# Supplementary Note: Stepwise Substitutions in a Two-Helix Minibinder against a Rhizopus Alpha/Beta-Hydrolase

Target, an alpha/beta-hydrolase from Rhizopus (possibly one domain of a longer protein): MLRDIVKQCAERGTVYAFKPPTRPTLPTICFIPGFKSDFVTSKKSLTVYDYAVNSGLGFLSWNHADGSVYDWYQDSVSFIQTHTKGLSYLVGASCGLWISLLVAKQMPVQGILGIGGSVNFTERWLMNELSEGQRDMNYIWRRPSPYDPKGYYDIPVSFLLESKRALITDYSDIQCERIIMIHGVHDRDAPLECAKQISNRLGKRALLYQVDQGDHRLSSEKDLCFLREKLHELVSNE

Starting design, a 77-residue minibinder: DTKRMPMIFFKVVLTLMKNSPNEELVLEAMEAFRSNSLAAMMAFLRKVRRDHPEFRALAERALRELDEWERDERRAQ

Co-folded model of the target and the binder:
């Protein structure tokens, strides 16, 4: 059970889980969670974990510590370099795709699967949803969200400003030649048009699968089955 | 341009991982890759060229590409 292998990372004040591959030459699948998400309870993370275990592959995941998207990227590189032998597939949910692409700018990655992926959303929030007066390091932006019991997340604008360091404007130096994106047509948090733009920027190495009845989370039983299918396609394909 | 060296060698690792039953050879490739050392990568490739005829063409191609990369880096300075 994924829960049984969860460990504390005291240095960063977060949790991670690592299950080594059954053979040292096999890759590890790294699950990178989305904004405000917990890999320990995520249905997508559990699906990826079960796939990795059943395939004899390694599994690695961590929760994002306090910080900006740039800090999350740096932490991701550190977790991957510490626990893997350099052969990894990255599965990124929402901002996890953004982080996966950043990791691939730093090191070669065997493949990337994006699930409802969202790149550069902090800049879109900052510029399109906040007024000039609200773009202040000390401002706390209360943003409505159906994913929190309170109905909103309090988002420090410092997080948005500090995440500017993580913006992707150049896709030419991404060291991954095989990328699969699955995206809900009804995604209201990361619009499908944004996913199409990412796919176009990645070019021939990217395949975008549109899920006709899919939302942002892609966590229905049918969606998780499709996720497993595309993960297998990524891992097994020549 | 600095991204090209790791990708050249990474493709060797992936090819060996897929096509070699020799686990020890694949592990050596992975160790050379993790070192991020041009010298270690080239030493490994010369060993493959010398000792593993089934992968000689792979090693020769990778050595040429790494030589080209190194030459291009010196000219860029």
């Amino acid at each position: 059970m994924l829960r049984d292998i969860v460990k504390q990372c005291a240095e960063r004040g977060t949790v991670y889980a690592f299950k080594p591959p059954t053979r040292p030459t096999l890759p590890t699948i790294c699950f990178i969670p989305g904004f405000k998400s917990d890999f320990v309870t995520s249905k997508k993370s559990l699906t990826v974990y079960d796939y990795a275990v059943n395939s004899g592959l390694g599994f690695l995941s961590w929760n994002h510590a306090d910080g900006s998207v740039y800090d999350w990227y740096q932490d991701s590189v550190s977790f991957i370099q510490t626990h893997t032998k350099g052969l990894s597939y990255l599965v990124g949910a929402s901002c996890g795709l953004w982080i996966s692409l950043l990791v691939a700018k730093q090191m070669p990655v065997q493949g990337i699967l994006g699930i409802g992926g969202s790149v550069n959303f902090t800049e879109r929030w900052l510029m399109n949803e906040l007024s000039e007066g609200q773009r202040d390091m000390n401002y706390i932006w209360r943003r409505p969200s159906p994913y929190d019991p309170k109905g909103y997340y309090d988002i420090p604008v410092s997080f948005l400003l500090e995440s500017k360091r993580a913006l992707i404007t150049d896709y030419s130096d991404i060291q991954c030649e095989r990328i699969i994106m699955i995206h809900g047509v009804h995604d209201r948090d990361a619009p499908l048009e944004c996913a199409k733009q990412i796919s176009n920027r990645l070019g021939k190495r990217a395949l975008l699968y549109q899920v006709d009845q899919g939302d942002h989370r892609l966590s229905s039983e049918k969606d998780l089955c499709f996720l497993r299918e595309k993960l297998h396609e990524l891992v097994s394909n020549e | 341009d600095t991204k090209r060296m790791p990708m050249i060698f990474f493709k060797v690792v992936l090819t060996l991982m897929k096509n070699s039953p020799n686990e020890e050879l694949v592990l050596e490739a992975m160790e050379a890759f993790r070192s991020n050392s041009l010298a270690a990568m080239m030493a490994f490739l010369r060993k493959v060229r010398r000792d593993h005829p089934e992968f000689r063409a792979l090693a020769e191609r990778a050595l040429r590409e790494l030589d080209e990369w190194e030459r291009d880096e010196r000219r860029a300075q």

Every structure, contact and outcome described here was computed by a model; none was measured in an experiment.

The site on the target was built mostly from loops. R23, P24 and T25 lay at one end. L87, on a strand, sat near the middle with the loop residues P108, V109 and Q110, while K85 and G86 lay beside it. D173, Q175 and E177 formed a polar, partly acidic patch.

The binder met this surface with two helices. From helix 1, K3, P6, M7, F10, K11, L14, M17 and K18 faced the target; from helix 2, E23, V26, L27, M30, F33 and R34 did. In each step, one substitution was made in the parent, meaning the best design up to that point, and the result was compared with that parent.

## Step 1. E23G

The first substitution was E23G, at the start of the binder's helix 2. Predicted binding was weaker, so the starting design remained the parent. E23 had formed a salt bridge with the target's R23 and had rested against P24 and T25. G23 kept only a slight contact with T25. Glycine has no side chain, so the loss probably reflects how little it could offer this end of the site.

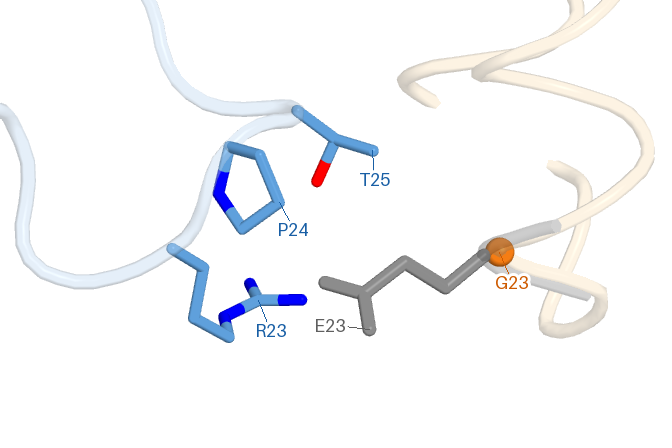
E23G in close-up, with the old side chain in gray, the new residue in orange and the target's R23, P24 and T25 in blue. Only one of the repeated predictions is pictured each time, with dashes for its possible hydrogen bonds; the discussion ignores those that don't recur across predictions.

## Step 2. P6N

P6N lay in the first turns of helix 1. The substitution was predicted to be beneficial, and N6 was carried into the new parent. Both the old proline and the new asparagine sat against the target's P108, so the direct contact hardly changed. Elsewhere, the binder's K3 gained a salt bridge with D173, while R34 lost a hydrogen bond to the backbone of T84. The new pairing of opposite charges may have helped, but the contacts do not settle the matter.

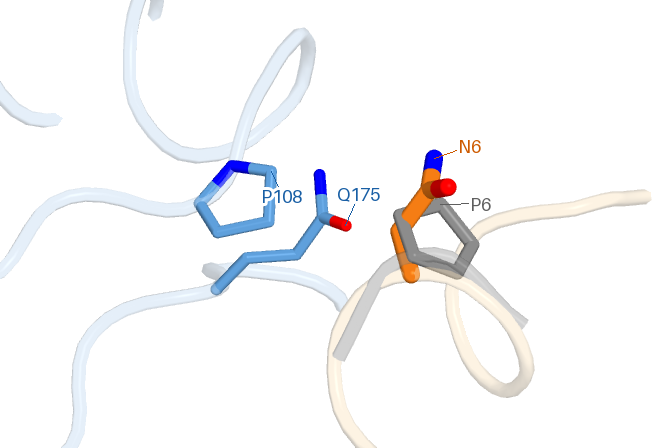
P6N in close-up, with the target's P108 and Q175.

## Step 3. F33L

F33L changed a residue on helix 2, and the model rated it neutral; F33 stayed in the parent. The phenylalanine had packed against the target's G86 and P108, whereas L33 made only light contact with L87 and P108. Around it, M17 settled on L87, M30 moved from L87 to G86, and R34 exchanged its contact with K85 for a hydrogen bond to the backbone of Q81. Leucine is smaller but still nonpolar, which may be why the change was tolerated.

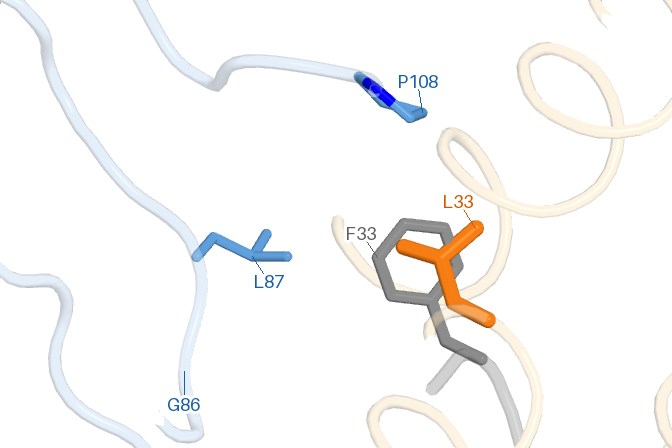
F33L in close-up, with the target's G86, L87 and P108.

## Step 4. R34I

With R34I, one turn or so from the end of the helix 2 contacts, the modelled interaction got weaker, and the parent was unchanged. Both arginine and isoleucine lay against the target's K85. Further away, M17 gained a contact with L87 and F10 lost one. Isoleucine has neither charge nor a polar group, so it was probably a poorer match for the polar surroundings of this position.

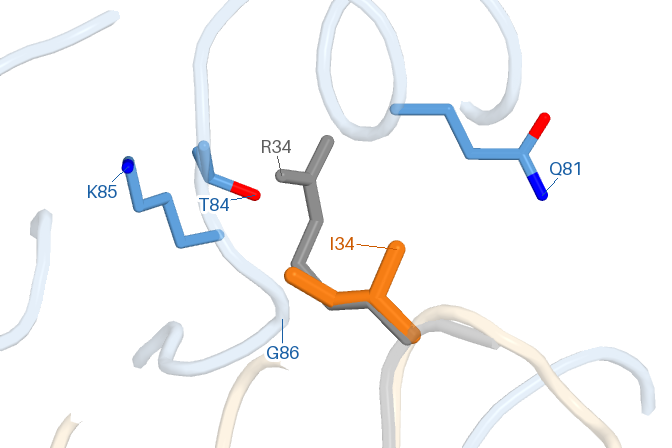
R34I in close-up, with the target's Q81, T84, K85 and G86.

## Step 5. M7S

M7S, on helix 1, brought a large predicted loss, and M7 was kept. The methionine had spanned the target's P108, Q175 and E177; S7 held no lasting contact with any of them. The neighboring K11 also lost its salt bridge with E177, although M17 gained packing on L87. Serine is short and polar, and it most likely left uncovered a surface that the long, nonpolar methionine had filled.

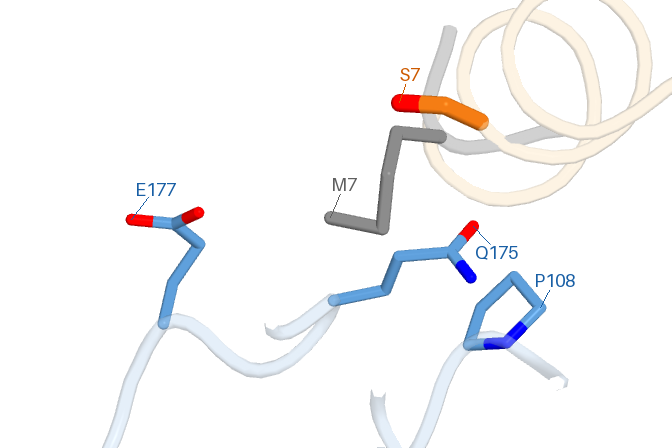
M7S in close-up, with the target's P108, Q175 and E177.

## Step 6. K11H

K11H, one turn further along helix 1, made no clear difference to predicted binding, and K11 remained. The lysine had formed a salt bridge with the target's E177, while H11 had no lasting contact with the target. Losing this charge pair alone therefore cost little in the model, perhaps because the pair sat in a polar area where neither side chain was buried by much else.

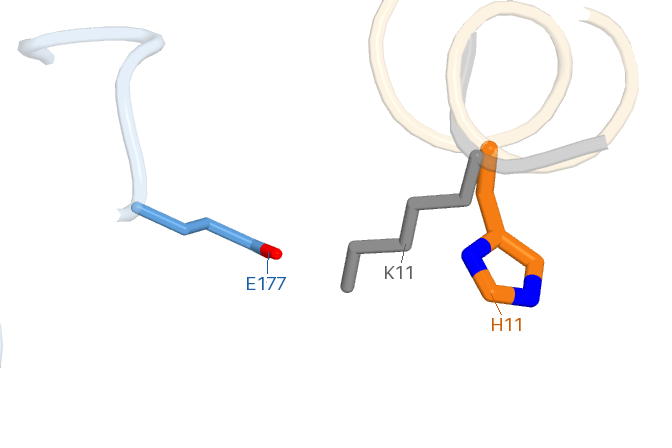
K11H in close-up, with the target's E177.

## Step 7. R34W

R34W returned to helix 2, and predicted binding was again weaker than in the parent, which stood. W34 covered more of the target than arginine had, touching G86 as well as K85, and M17 gained packing on L87. Extra contact did not bring a better result. Like isoleucine, tryptophan lacks arginine's positive charge, and that shared loss is a plausible reason.

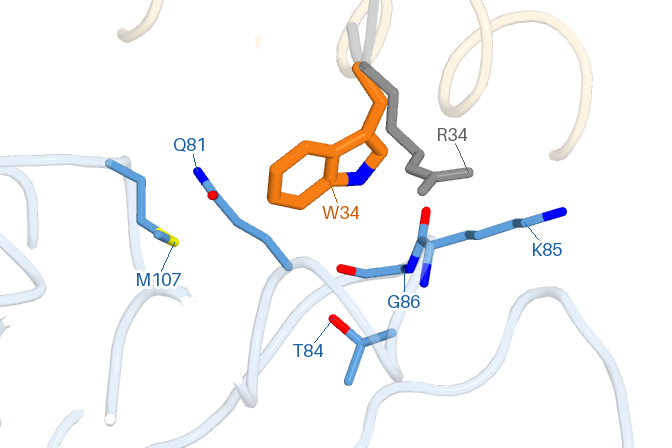
R34W in close-up, with the target's Q81, T84, K85, G86 and M107.

## Step 8. M7G

M7G removed the side chain at position 7 altogether. It was predicted to be strongly deleterious, so M7 stayed. Where methionine had reached P108, Q175 and E177 on the target, G7 only grazed Q175. M17 gained contact with L87, and M30 and F33 traded places on G86 and L87, but these shifts did not make up for the loss. Unlike in step 5, K11 was not seen to lose its salt bridge, which points to the missing bulk at position 7 itself.

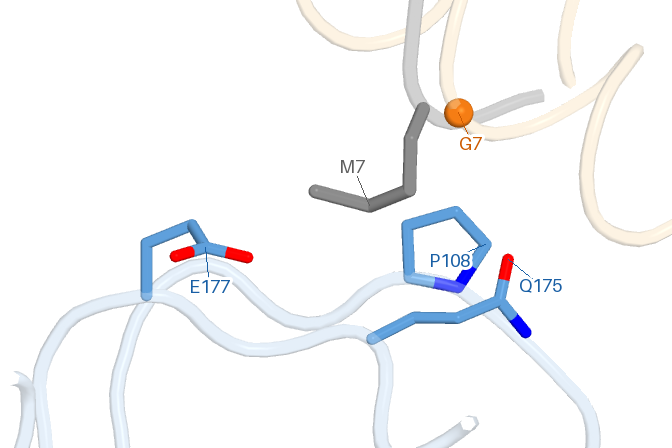
M7G in close-up, with the target's P108, Q175 and E177.

## Step 9. M17Q

M17Q lay near the end of helix 1. Predicted binding was stronger, and Q17 joined N6 in the parent. The methionine had made only passing contact with the target's T25, L87 and Q110. Q17 packed on L87 and made a hydrogen bond to the backbone of T25. A polar side chain probably suits this spot, which has both polar and nonpolar neighbors, better than a purely nonpolar one.

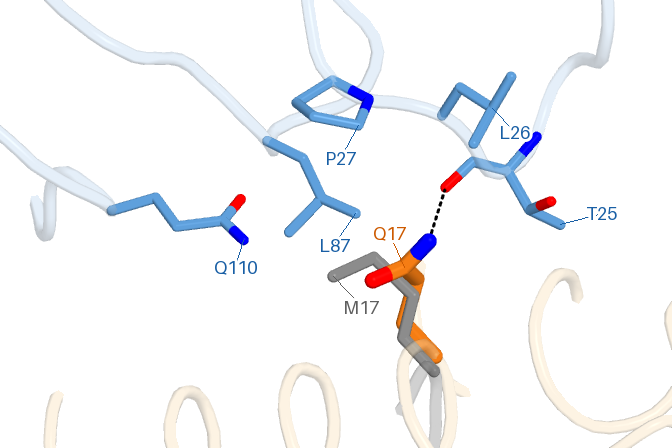
M17Q in close-up, with the target's T25, L26, P27, L87 and Q110.

## Step 10. R34K

R34K, on helix 2, was predicted to be neutral, and R34 was retained. The arginine had packed on the target's K85. K34 did so too, and also touched G86 and made hydrogen bonds to the backbone of Q81 and T84; nearby, K18 gained contact with E238. These additions brought no visible benefit. Since lysine keeps the positive charge that isoleucine and tryptophan lacked, charge is the likeliest thread linking the three results.

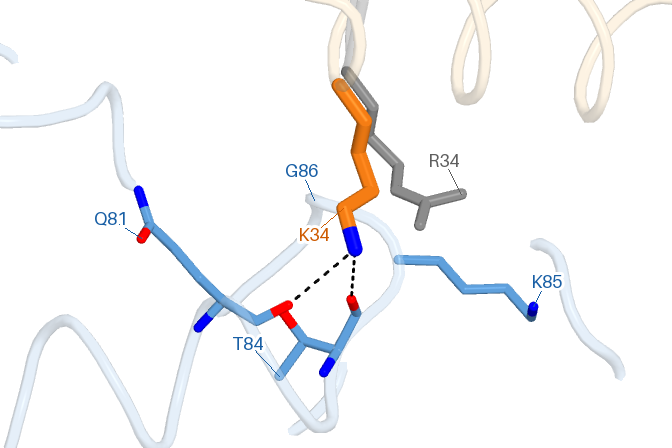
R34K in close-up, with the target's Q81, T84, K85 and G86.

## Step 11. E23T

E23T left predicted binding about where it was, and E23 stayed in the parent. The salt bridge with the target's R23 and the packing on P24 both disappeared, leaving T23 in slight contact with T25. Glycine had lost the same salt bridge in step 1 and fared worse, so that bond alone does not explain the earlier loss. Having some side chain here may matter more, though the two tests were made in different parents.

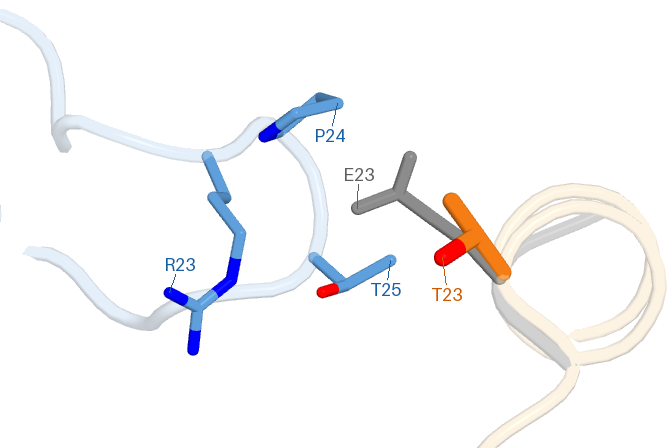
E23T in close-up, with the target's R23, P24 and T25.

## Step 12. Q17T

Q17T tested the newly introduced glutamine, and the model saw no real change; Q17 was kept. The hydrogen bond to the backbone of T25 was gone, and T17 only brushed the target's T25 and L87. The bond therefore seems dispensable in the prediction. Threonine is also polar, which fits the idea that polarity, more than one particular contact, is what this position favors.

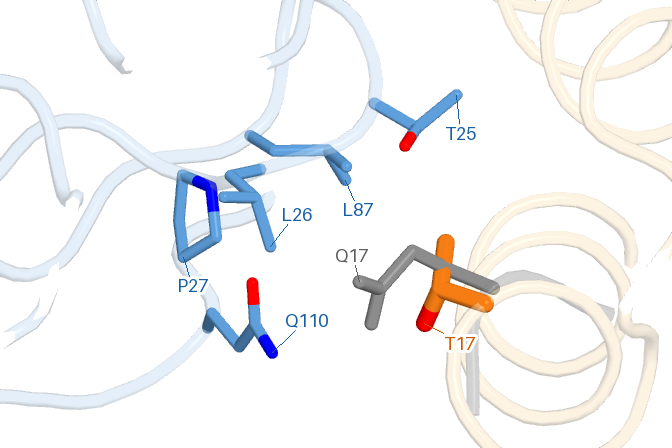
Q17T in close-up, with the target's T25, L26, P27, L87 and Q110.

## Step 13. F10T

F10T, in the middle of helix 1, produced a large predicted loss, and F10 remained. The phenylalanine had covered the target's L87, P108, V109 and Q110, and T10 held only L87 and P108. K11 lost its salt bridge with E177, M30 its packing on L87 and F33 its packing on G86. New contacts from L14, Q17 and E23 did not compensate. Threonine is small and partly polar, a likely poor replacement for a broad aromatic ring on this largely nonpolar patch.

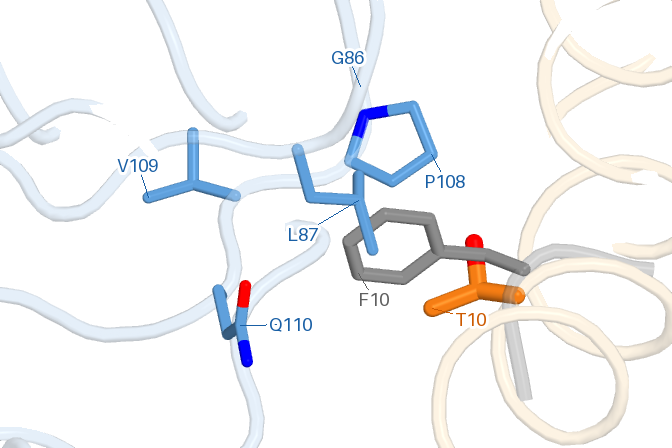
F10T in close-up, with the target's G86, L87, P108, V109 and Q110.

## Step 14. K11V

K11V was predicted to be neutral, leaving K11 in place. As with histidine, the salt bridge to the target's E177 vanished and V11 found no lasting contact. A charged, an aromatic and a small nonpolar side chain thus all scored alike, which suggests that this position contributes little.

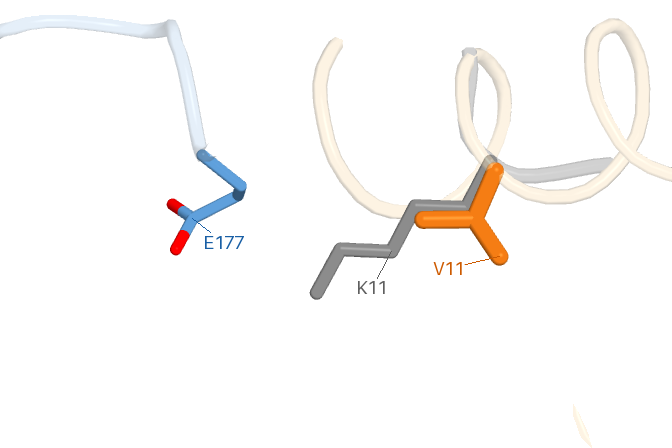
K11V in close-up, with the target's E177.

## Step 15. F10A

F10A gave a modelled interaction weaker than the parent's, and F10 was retained. A10 still touched the target's L87 and P108 but not V109 or Q110. K11 again lost its salt bridge and M30 its packing on L87, while V13, L14 and E23 gained contacts. Alanine is nonpolar but small, so lost size is the likely cause. The loss was less severe than with threonine, whose polarity may have added to the harm.

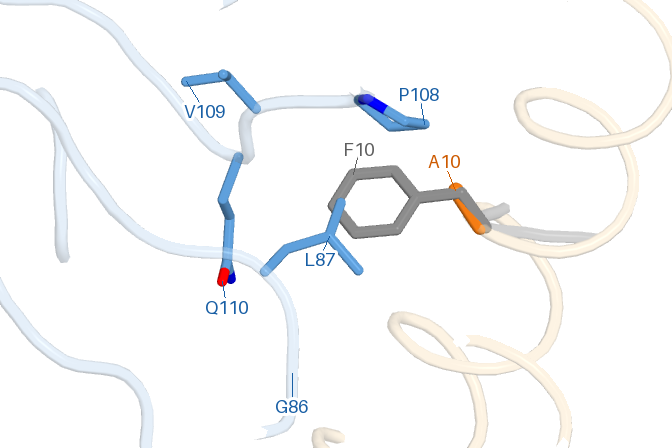
F10A in close-up, with the target's G86, L87, P108, V109 and Q110.

## The final design

The best design overall was the parent formed at step 9, which carried P6N and M17Q. Its predicted binding was far stronger than that of the starting design.

Final design: DTKRMNMIFFKVVLTLQKNSPNEELVLEAMEAFRSNSLAAMMAFLRKVRRDHPEFRALAERALRELDEWERDERRAQ

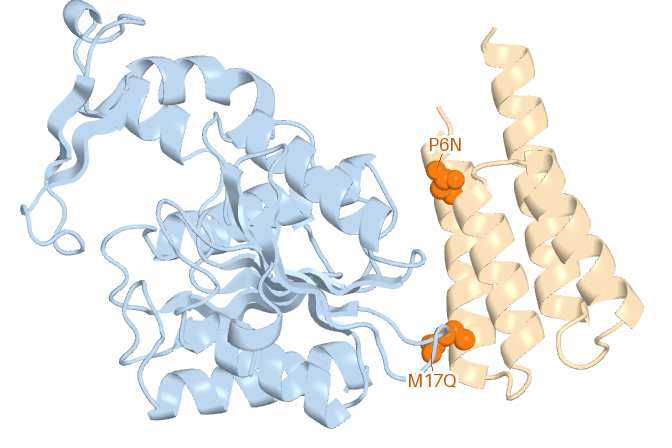
The whole final complex, with the target in pale blue, the binder in pale orange and the side chains that differ from the start shown as orange spheres.

## What this target wants from a binder

The predictions favor a binder that covers the target's central patch with large nonpolar side chains. Position 10 carried much of the interface: phenylalanine spanned L87, P108, V109 and Q110, and both small replacements weakened predicted binding. Position 7 was just as demanding. It favors a long nonpolar side chain such as methionine over P108, Q175 and E177, and serine and glycine there are best avoided. Position 33 was more forgiving, accepting leucine in place of phenylalanine.

Around that core, polar character appears to help. Position 17 favored glutamine over methionine and tolerated threonine. Position 34, beside K85, favors a positive charge: lysine matched arginine, while isoleucine and tryptophan did worse even though they kept contact. Asparagine was preferred to proline at position 6, but only that one replacement was tried and its contacts leave the reason open.

Salt bridges deserve less trust than they might seem to. The one from K11 to E177 could be lost without a clear penalty, and so could the one from E23 to R23 when threonine took over. Glycine at position 23 is better avoided. L14, V26, L27 and M30 also touched the target, but they were never varied, so their importance remains untested.